# Fitting a helical minibinder to a DUF2493 protein

The surface this binder covers lies on a DUF2493 domain-containing protein from Actinomadura. It takes in one face of a helix, the loop after it, neighbouring strands and the C-terminal tail, and it mixes hydrophobic side chains with charged ones. The binder is a 93-residue minibinder that meets it with two helices.

Target sequence: MKLLVTGSRKWLDSGLVVDALCLFLYSQLNSPGDFVIVHGHCPTGADHIADLWGESHADKVKRYPAQWNLYGSAAGPMRNREMINENPNIDYVLAFPLEDSKGTRDCMAYAKEKGLTVIDLGERERF

Starting binder sequence: QKKEELEEKIKKLKEEIEKMAPEIMKDLLKFVELLEEGEELEEKNDDENDEKKRKILKEARKLYEKIREKMREFKELVKELEELEEELEEEED

A model of the two together, with the target as the first chain:
Amino acid sequence: MKLLVTGSRKWLDSGLVVDALCLFLYSQLNSPGDFVIVHGHCPTGADHIADLWGESHADKVKRYPAQWNLYGSAAGPMRNREMINENPNIDYVLAFPLEDSKGTRDCMAYAKEKGLTVIDLGERERF
Amino acid sequence: QKKEELEEKIKKLKEEIEKMAPEIMKDLLKFVELLEEGEELEEKNDDENDEKKRKILKEARKLYEKIREKMREFKELVKELEELEEELEEEED
């Protein structure tokens, strides 16, 4: 199984990220294929939580840091497209947006454009 | 004796985990469908769709809370399984 994790750099609820990753890992008990996590390698938030958990539990963690020094404000959107385009076999996108998560929502929109299933676990005051 | 009790408890936990995972996954996919339906209604923005949108988002919220509770329970079962497997390894040189 290959999961893309995208989310806010300010995401604090590490329990939700780990709970979701745990669900997907153990949903394959009878089909032991490789468990792969793909994320944008932000130093904080959902990417960081998934990176730490993945080092102990995933078969592979694929990291796609944005190249801010080379591409400026375009670096984030370019990295989001690179992540998805290089991984055509993503099974699910796990998304952890906050209200002002423009980068996360850009990633989610591109994933949906590519026909991927996006599971939005972000905080919602508007339920 | 103790080894047999651990093996039986591990077996039961694995069976419960295997049964619970697809139920949670089904709820997650339903939640995604509700969110997509709500987004489509928001784009239309008329009075009849306002009430329909409100009902859909209320259903999504209830399902989301159910999913979160079940995922926490699921993780606790997995944690218990890992602890029992570790204990079993200590019983087997």

Every structure here, and every gain, loss or tie, is computed rather than measured. Each mutant is made from the best design so far and compared with it.

## 1. E18K

Q: Would E18K count as an affinity-maturing change?

A: Yes, it is predicted to mature affinity. On the binder's first helix, Glu18 hydrogen-bonds to Asn30 in the target's loop. Lys18 keeps that bond and also lies against target Leu29, as lysine's long hydrocarbon stem allows. The binder settles into a different position too, so the gain may not be purely local. E18K is carried forward.

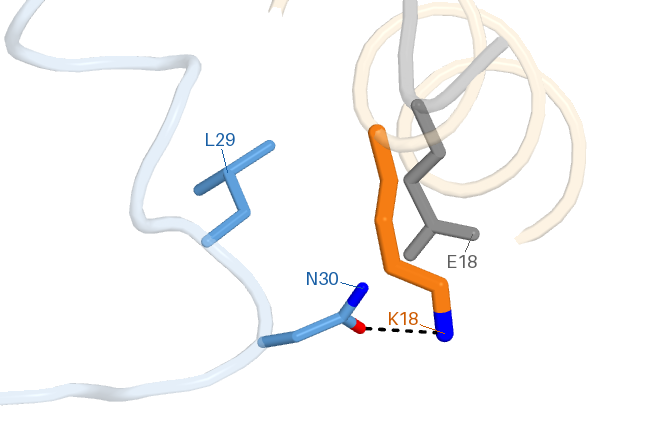
E18K beside target Leu29 and Asn30, with the old side chain in gray, the new one in orange and the target's residues in blue. Dashes in these pictures mark polar contacts in a single prediction; the text counts only contacts that most of the models share.

## 2. M25I+V32T

Q: With M25I+V32T, is binding tightened or loosened?

A: Tightened, by the look of the prediction. Binder Met25 touches target Phe24 and Ser27, whereas the branched Ile25 sits among target Leu23, Phe24 and Tyr92, a more hydrophobic setting. Binder residue 32 trades contact with target Ile119 for a hydrogen bond to the backbone of Asp120. Either replacement could be responsible, and both are kept.

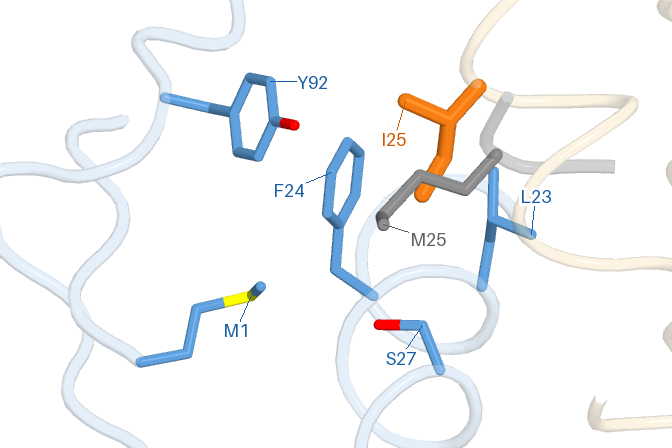
M25I with target Leu23, Phe24, Ser27 and Tyr92.

## 3. T32W

Q: Is T32W good or bad news for binding?

A: Bad news, the prediction says. Binder Trp32 reaches target Lys112 and exchanges threonine's hydrogen bond for one to the backbone of target Val118. On the second helix, binder Arg68 loses target Asp13 and Leu16. The large ring may disturb how the binder sits, and Thr32 stays.

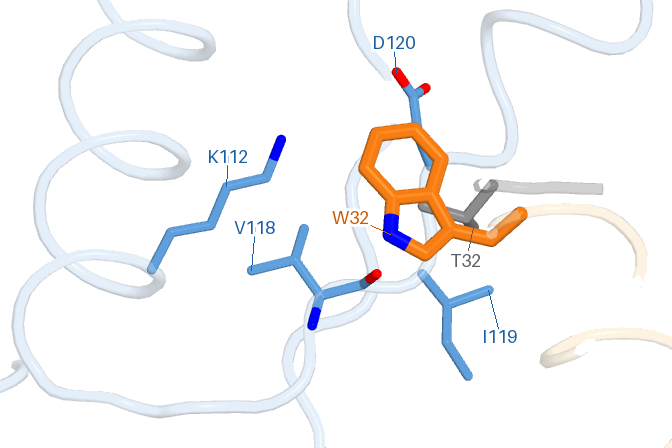
T32W with target Lys112, Val118, Ile119 and Asp120.

## 4. K14E

Q: Relative to the best design so far, is the K14E mutant a tighter or a looser binder?

A: Neither; predicted affinity roughly matches. Binder Lys14 rests against target Leu29, while the shorter Glu14 finds no lasting partner. That contact seems dispensable, though the replacement earns no place in the design.

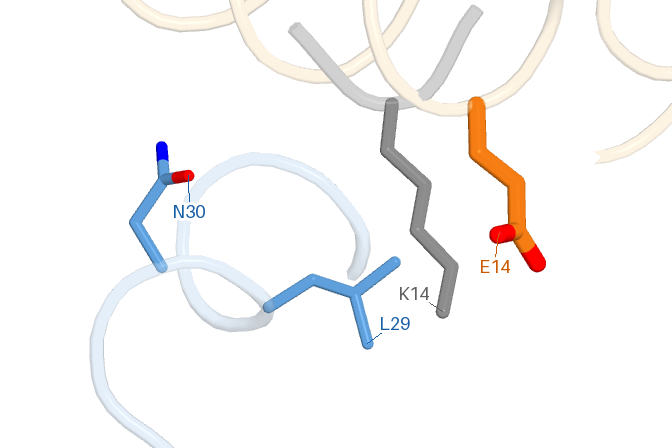
K14E near target Leu29 and Asn30.

## 5. K14E+R61K

Q: Would you expect K14E+R61K to help the binder engage the target?

A: No, modelled engagement seems unaffected. Binder Glu14 only grazes target Leu29. On the second helix, Lys61 lies against Phe127 in the target's tail just as Arg61 does, suggesting that either long, basic side chain serves. The pair is set aside.

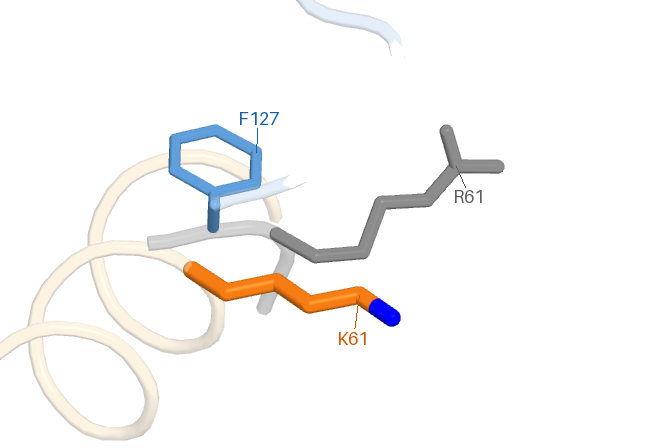
R61K beside target Phe127.

## 6. K53R+R61K+E85Q

Q: Does the K53R+R61K+E85Q mutant hold the target more tightly?

A: Seemingly not; its predicted grip stays similar. Binder Lys61 again keeps target Phe127, and binder residue 85 stays clear of the target. Binder Arg53, unlike the lysine, comes near target Arg126, but these like charges bring no evident net penalty. Nothing is kept.

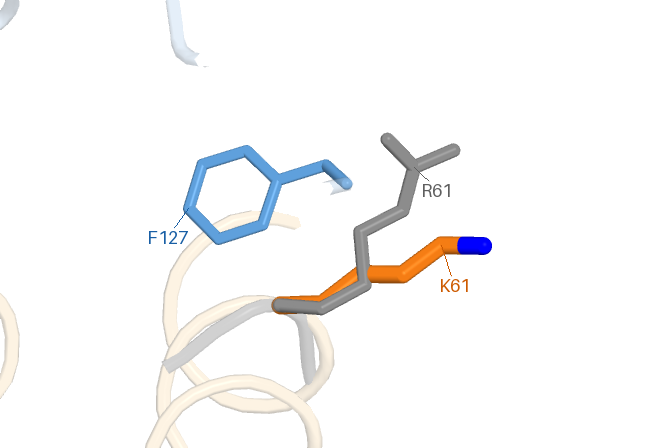
R61K and target Phe127.

## 7. K18R+E36D+F74W

Q: Would K18R+E36D+F74W be considered affinity-maturing?

A: No, it sharply erodes predicted affinity. Local contacts survive: binder Arg18 touches target Leu29 and now Asn30, Asp36 retains the salt bridge to target Lys112, and Trp74 meets target Cys22, Leu23 and Tyr26 as Phe74 does. However, binder Arg68 loses target Asp13 and Leu16, and binder Met71 loses target Ala20. The bulkier tryptophan might lever the second helix away, but no replacement can be blamed alone. All are dropped.

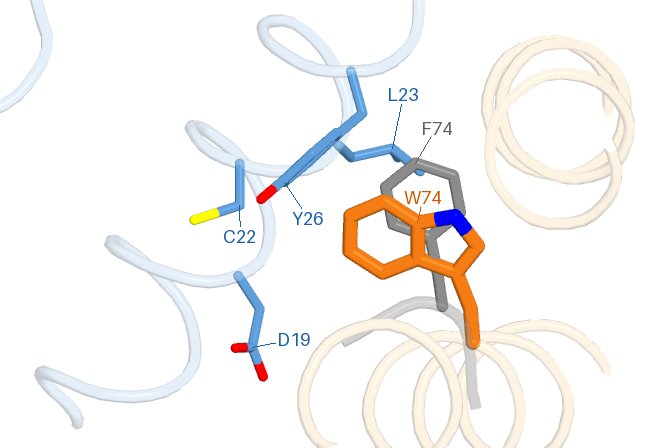
F74W with target Asp19, Cys22, Leu23 and Tyr26.

## 8. K9L+P22Q+R61K

Q: Does K9L+P22Q+R61K tighten or loosen binding?

A: It tightens it, going by the model. Binder Pro22 has no regular partner, whereas Gln22 touches target Ser27 and hydrogen-bonds to its backbone. Removing proline may also steady the binder's helix. Nearby, binder Lys18 gains hydrogen bonds to target Ser31 and the Leu29 backbone.

Binder residue 9 stays off the interface, Lys61 lets go of target Phe127, and binder Thr32 loses its bond to the target. P22Q is the likeliest contributor, though it is not tested alone. All three replacements are carried forward.

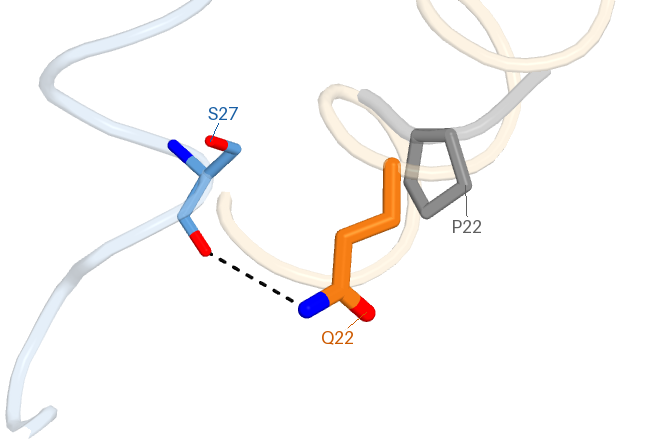
P22Q beside target Ser27.

## 9. A21V+L28V

Q: Is A21V+L28V welcome or unwelcome news for binding?

A: Unwelcome: predicted binding weakens. Binder Val21 adds target Leu23 to alanine's partners, Tyr26 and Ser27, and the shortened binder residue 28 still reaches target Ile119. Yet binder Gln22 loses its hold on target Ser27. Extra bulk at 21 may push its neighbour away, and valine also suits helices less than alanine or leucine does. Neither replacement is kept.

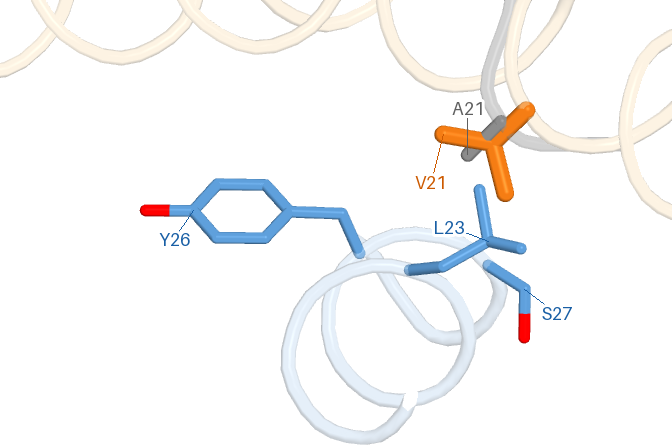
A21V with target Leu23, Tyr26 and Ser27.

## 10. K3I+K79R

Q: Is the K3I+K79R mutant tighter or looser than the best design so far?

A: Neither; computed affinity is about level. Neither binder position engages the target before or after, which probably explains the tie. Both lysines remain.

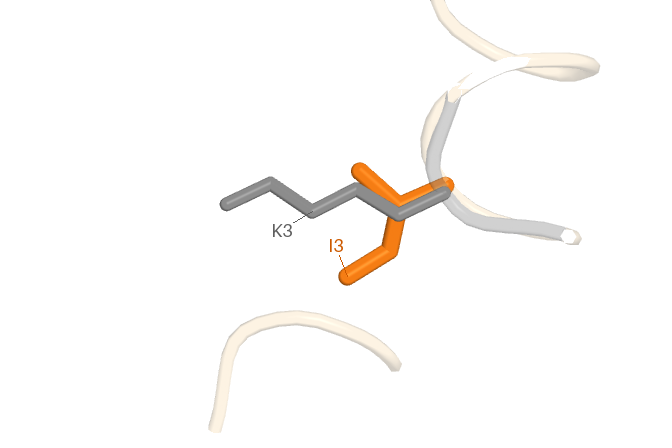
K3I, with no target residue close enough to be drawn.

## 11. I25Y

Q: Would you expect I25Y to help engagement?

A: No, it is predicted to hinder it. Binder Tyr25 keeps target Phe24 and gains a hydrogen bond to target Tyr92, but gives up isoleucine's contact with target Leu23. Binder Lys18 also loses its bond to target Ser31. A compact aliphatic side chain apparently fits this patch better than a ring with a polar tip, so Ile25 stays.

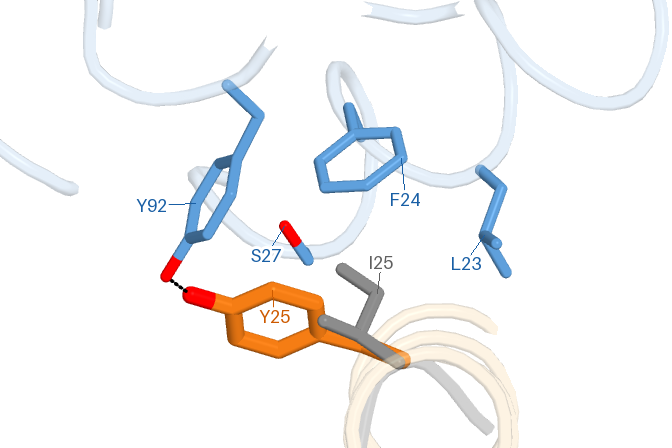
I25Y with target Leu23, Phe24, Ser27 and Tyr92.

## 12. I24V+L29V+L35M

Q: Does the I24V+L29V+L35M mutant grip the target more tightly?

A: Seemingly not; the modelled grip is much the same. Binder Val24 still meets target Leu23. Binder Val29 keeps target Ile119 while exchanging Tyr92 for Thr117, and binder Met35 settles against target Arg124, which leucine only brushes. These swaps preserve hydrophobic character, which may be enough here. None is adopted.

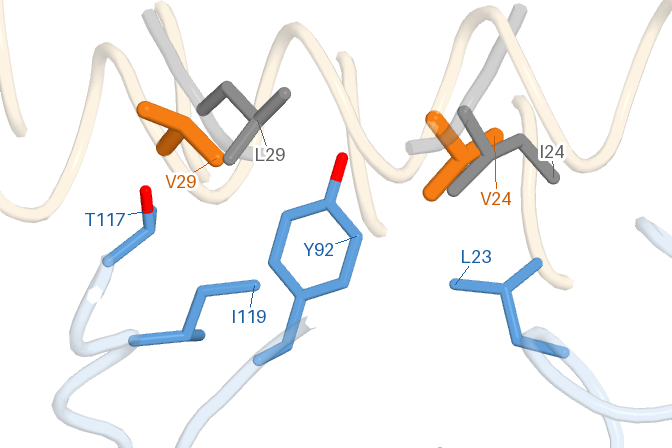
L29V and I24V with target Leu23, Tyr92, Thr117 and Ile119.

## 13. K14R+F74M

Q: Does K14R+F74M qualify as affinity-maturing?

A: No, predicted affinity stays flat. Binder Arg14 keeps target Leu29 and adds a hydrogen bond to Asn30. Binder Met74 retains target Leu23 but loses Cys22 and Tyr26, which the phenylalanine ring covers. A gain and a loss may cancel, or both may be minor. The design is unchanged.

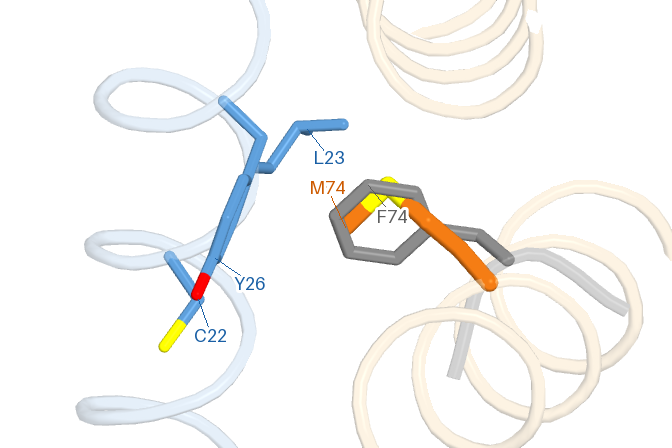
F74M with target Cys22, Leu23 and Tyr26.

## 14. I24V

Q: With I24V alone, is binding tightened or loosened?

A: Seemingly neither, in the prediction. Binder Val24 reaches target Leu23 just as isoleucine does, so the extra carbon appears unnecessary. With nothing gained, Ile24 stays.

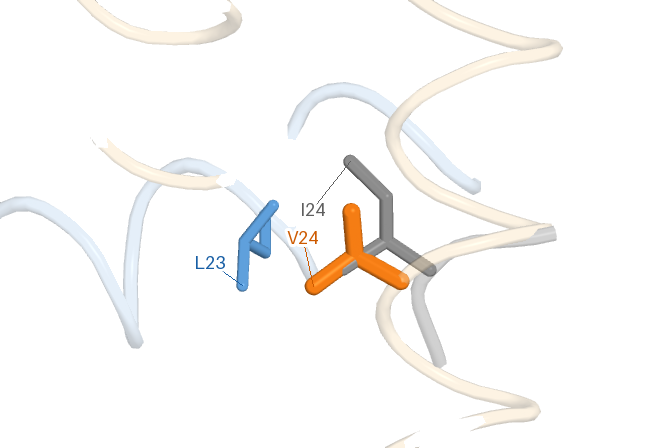
I24V beside target Leu23.

## 15. I24V+F31L+K75H

Q: Is I24V+F31L+K75H good or bad news for the binder?

A: Neither good nor bad for predicted binding. Binder Val24 again meets target Leu23. Binder Leu31 loses phenylalanine's contact with target Arg124 and only skims Phe127. Binder His75 replaces lysine's salt bridge to target Asp19 with a hydrogen bond, so a polar partner may suffice there. The mutant is set aside.

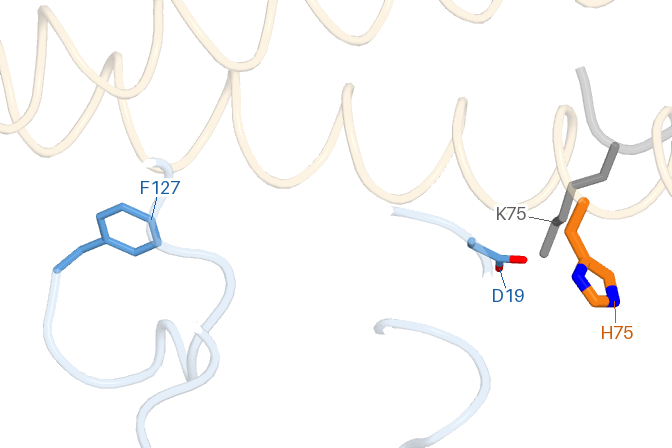
K75H with target Asp19 and Phe127.

## 16. K14E

Q: Made from the present best design, is the K14E mutant a tighter or a looser binder?

A: Neither; expected affinity about matches. This time binder Glu14 keeps lysine's contact with target Leu29. The charge at this position seems to matter little, and Lys14 remains.

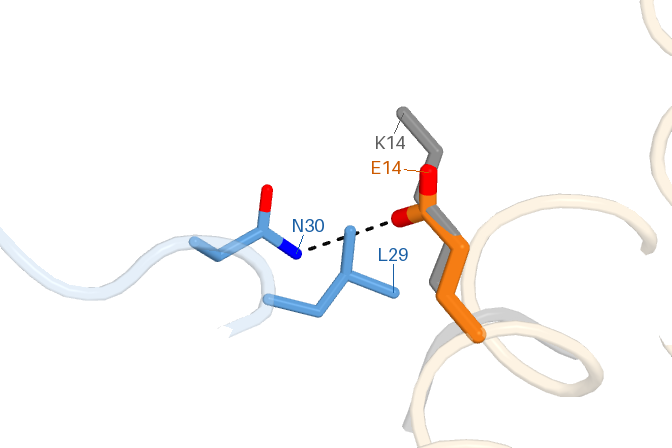
K14E with target Leu29 and Asn30.

## 17. Y64R+L81I+E82L

Q: Should Y64R+L81I+E82L help the binder engage the target?

A: No, predicted engagement looks unaffected. Binder Tyr64 lies against target Arg124 and Phe127 and hydrogen-bonds to the Glu125 backbone, whereas Arg64 merely brushes Glu125. Binder Arg68 also loses its salt bridge to target Glu125. Binder residues 81 and 82 at most graze target Tyr26, before or after. The contacts do not explain why these losses are tolerated. Nothing is kept.

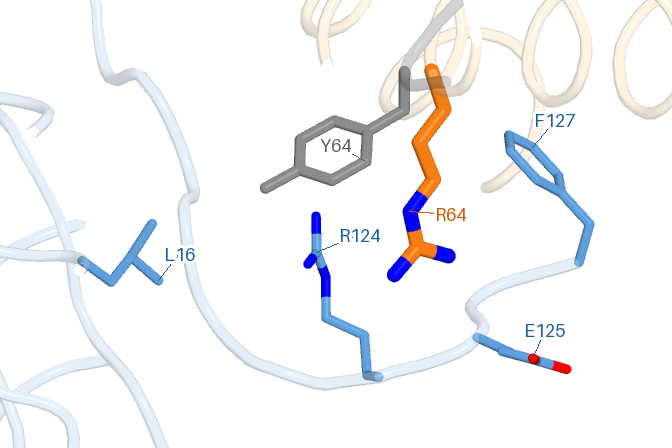
Y64R with target Leu16, Arg124, Glu125 and Phe127.

## 18. L35S

Q: Does the L35S mutant hold on to the target more tightly?

A: Seemingly not; its computed grip stays similar. Binder Leu35 only skims target Asp120 and Arg124, and the small, polar Ser35 reaches neither. There is apparently little to lose, and the replacement is not adopted.

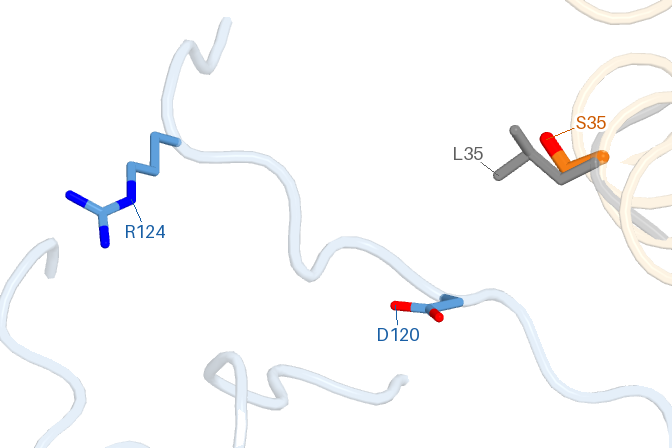
L35S near target Asp120 and Arg124.

## What this target wants from a binder

The best design overall is mutant 8, carrying K9L+E18K+P22Q+M25I+V32T+R61K. It is predicted to bind far better than the starting design, with a confidently modelled interface.

Final binder sequence: QKKEELEELIKKLKEEIKKMAQEIIKDLLKFTELLEEGEELEEKNDDENDEKKRKILKEAKKLYEKIREKMREFKELVKELEELEEELEEEED

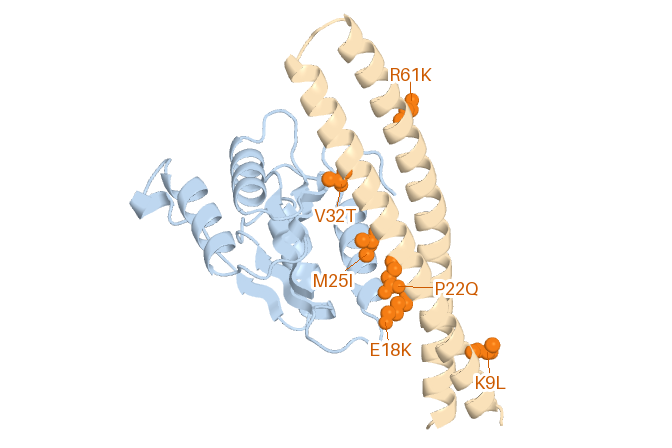
The whole final complex, with the target in pale blue, the binder in pale orange and the side chains that differ from the start as orange spheres.

The predictions favor hydrophobic cover for the target's helix, around Leu23, Phe24 and Tyr26. Binder Ile24, Ile25, Met71, Phe74 and Val78 supply it, while binder Leu28 and Leu29 cover Ile119 on the target's strand. Position 25 does best with a compact aliphatic side chain, and 24 accepts isoleucine or valine.

Where the target's helix turns into its loop, the predictions favor long side chains with hydrogen-bonding tips: binder Lys18 for target Leu29 and Ser31, and binder Gln22 for target Ser27, with a small Ala21 beside them. Binder Tyr64 and Arg68 meet the target's tail, and Lys75 pairs with target Asp19, but these contacts look more forgiving, as do binder positions 14 and 35.

What the predictions disfavor is chiefly added bulk. Tyrosine at binder position 25 and tryptophan at 32 each weaken modelled binding alone, despite forming new hydrogen bonds. Valine at 21 and tryptophan at 74 are also suspect, though each appears only alongside other replacements.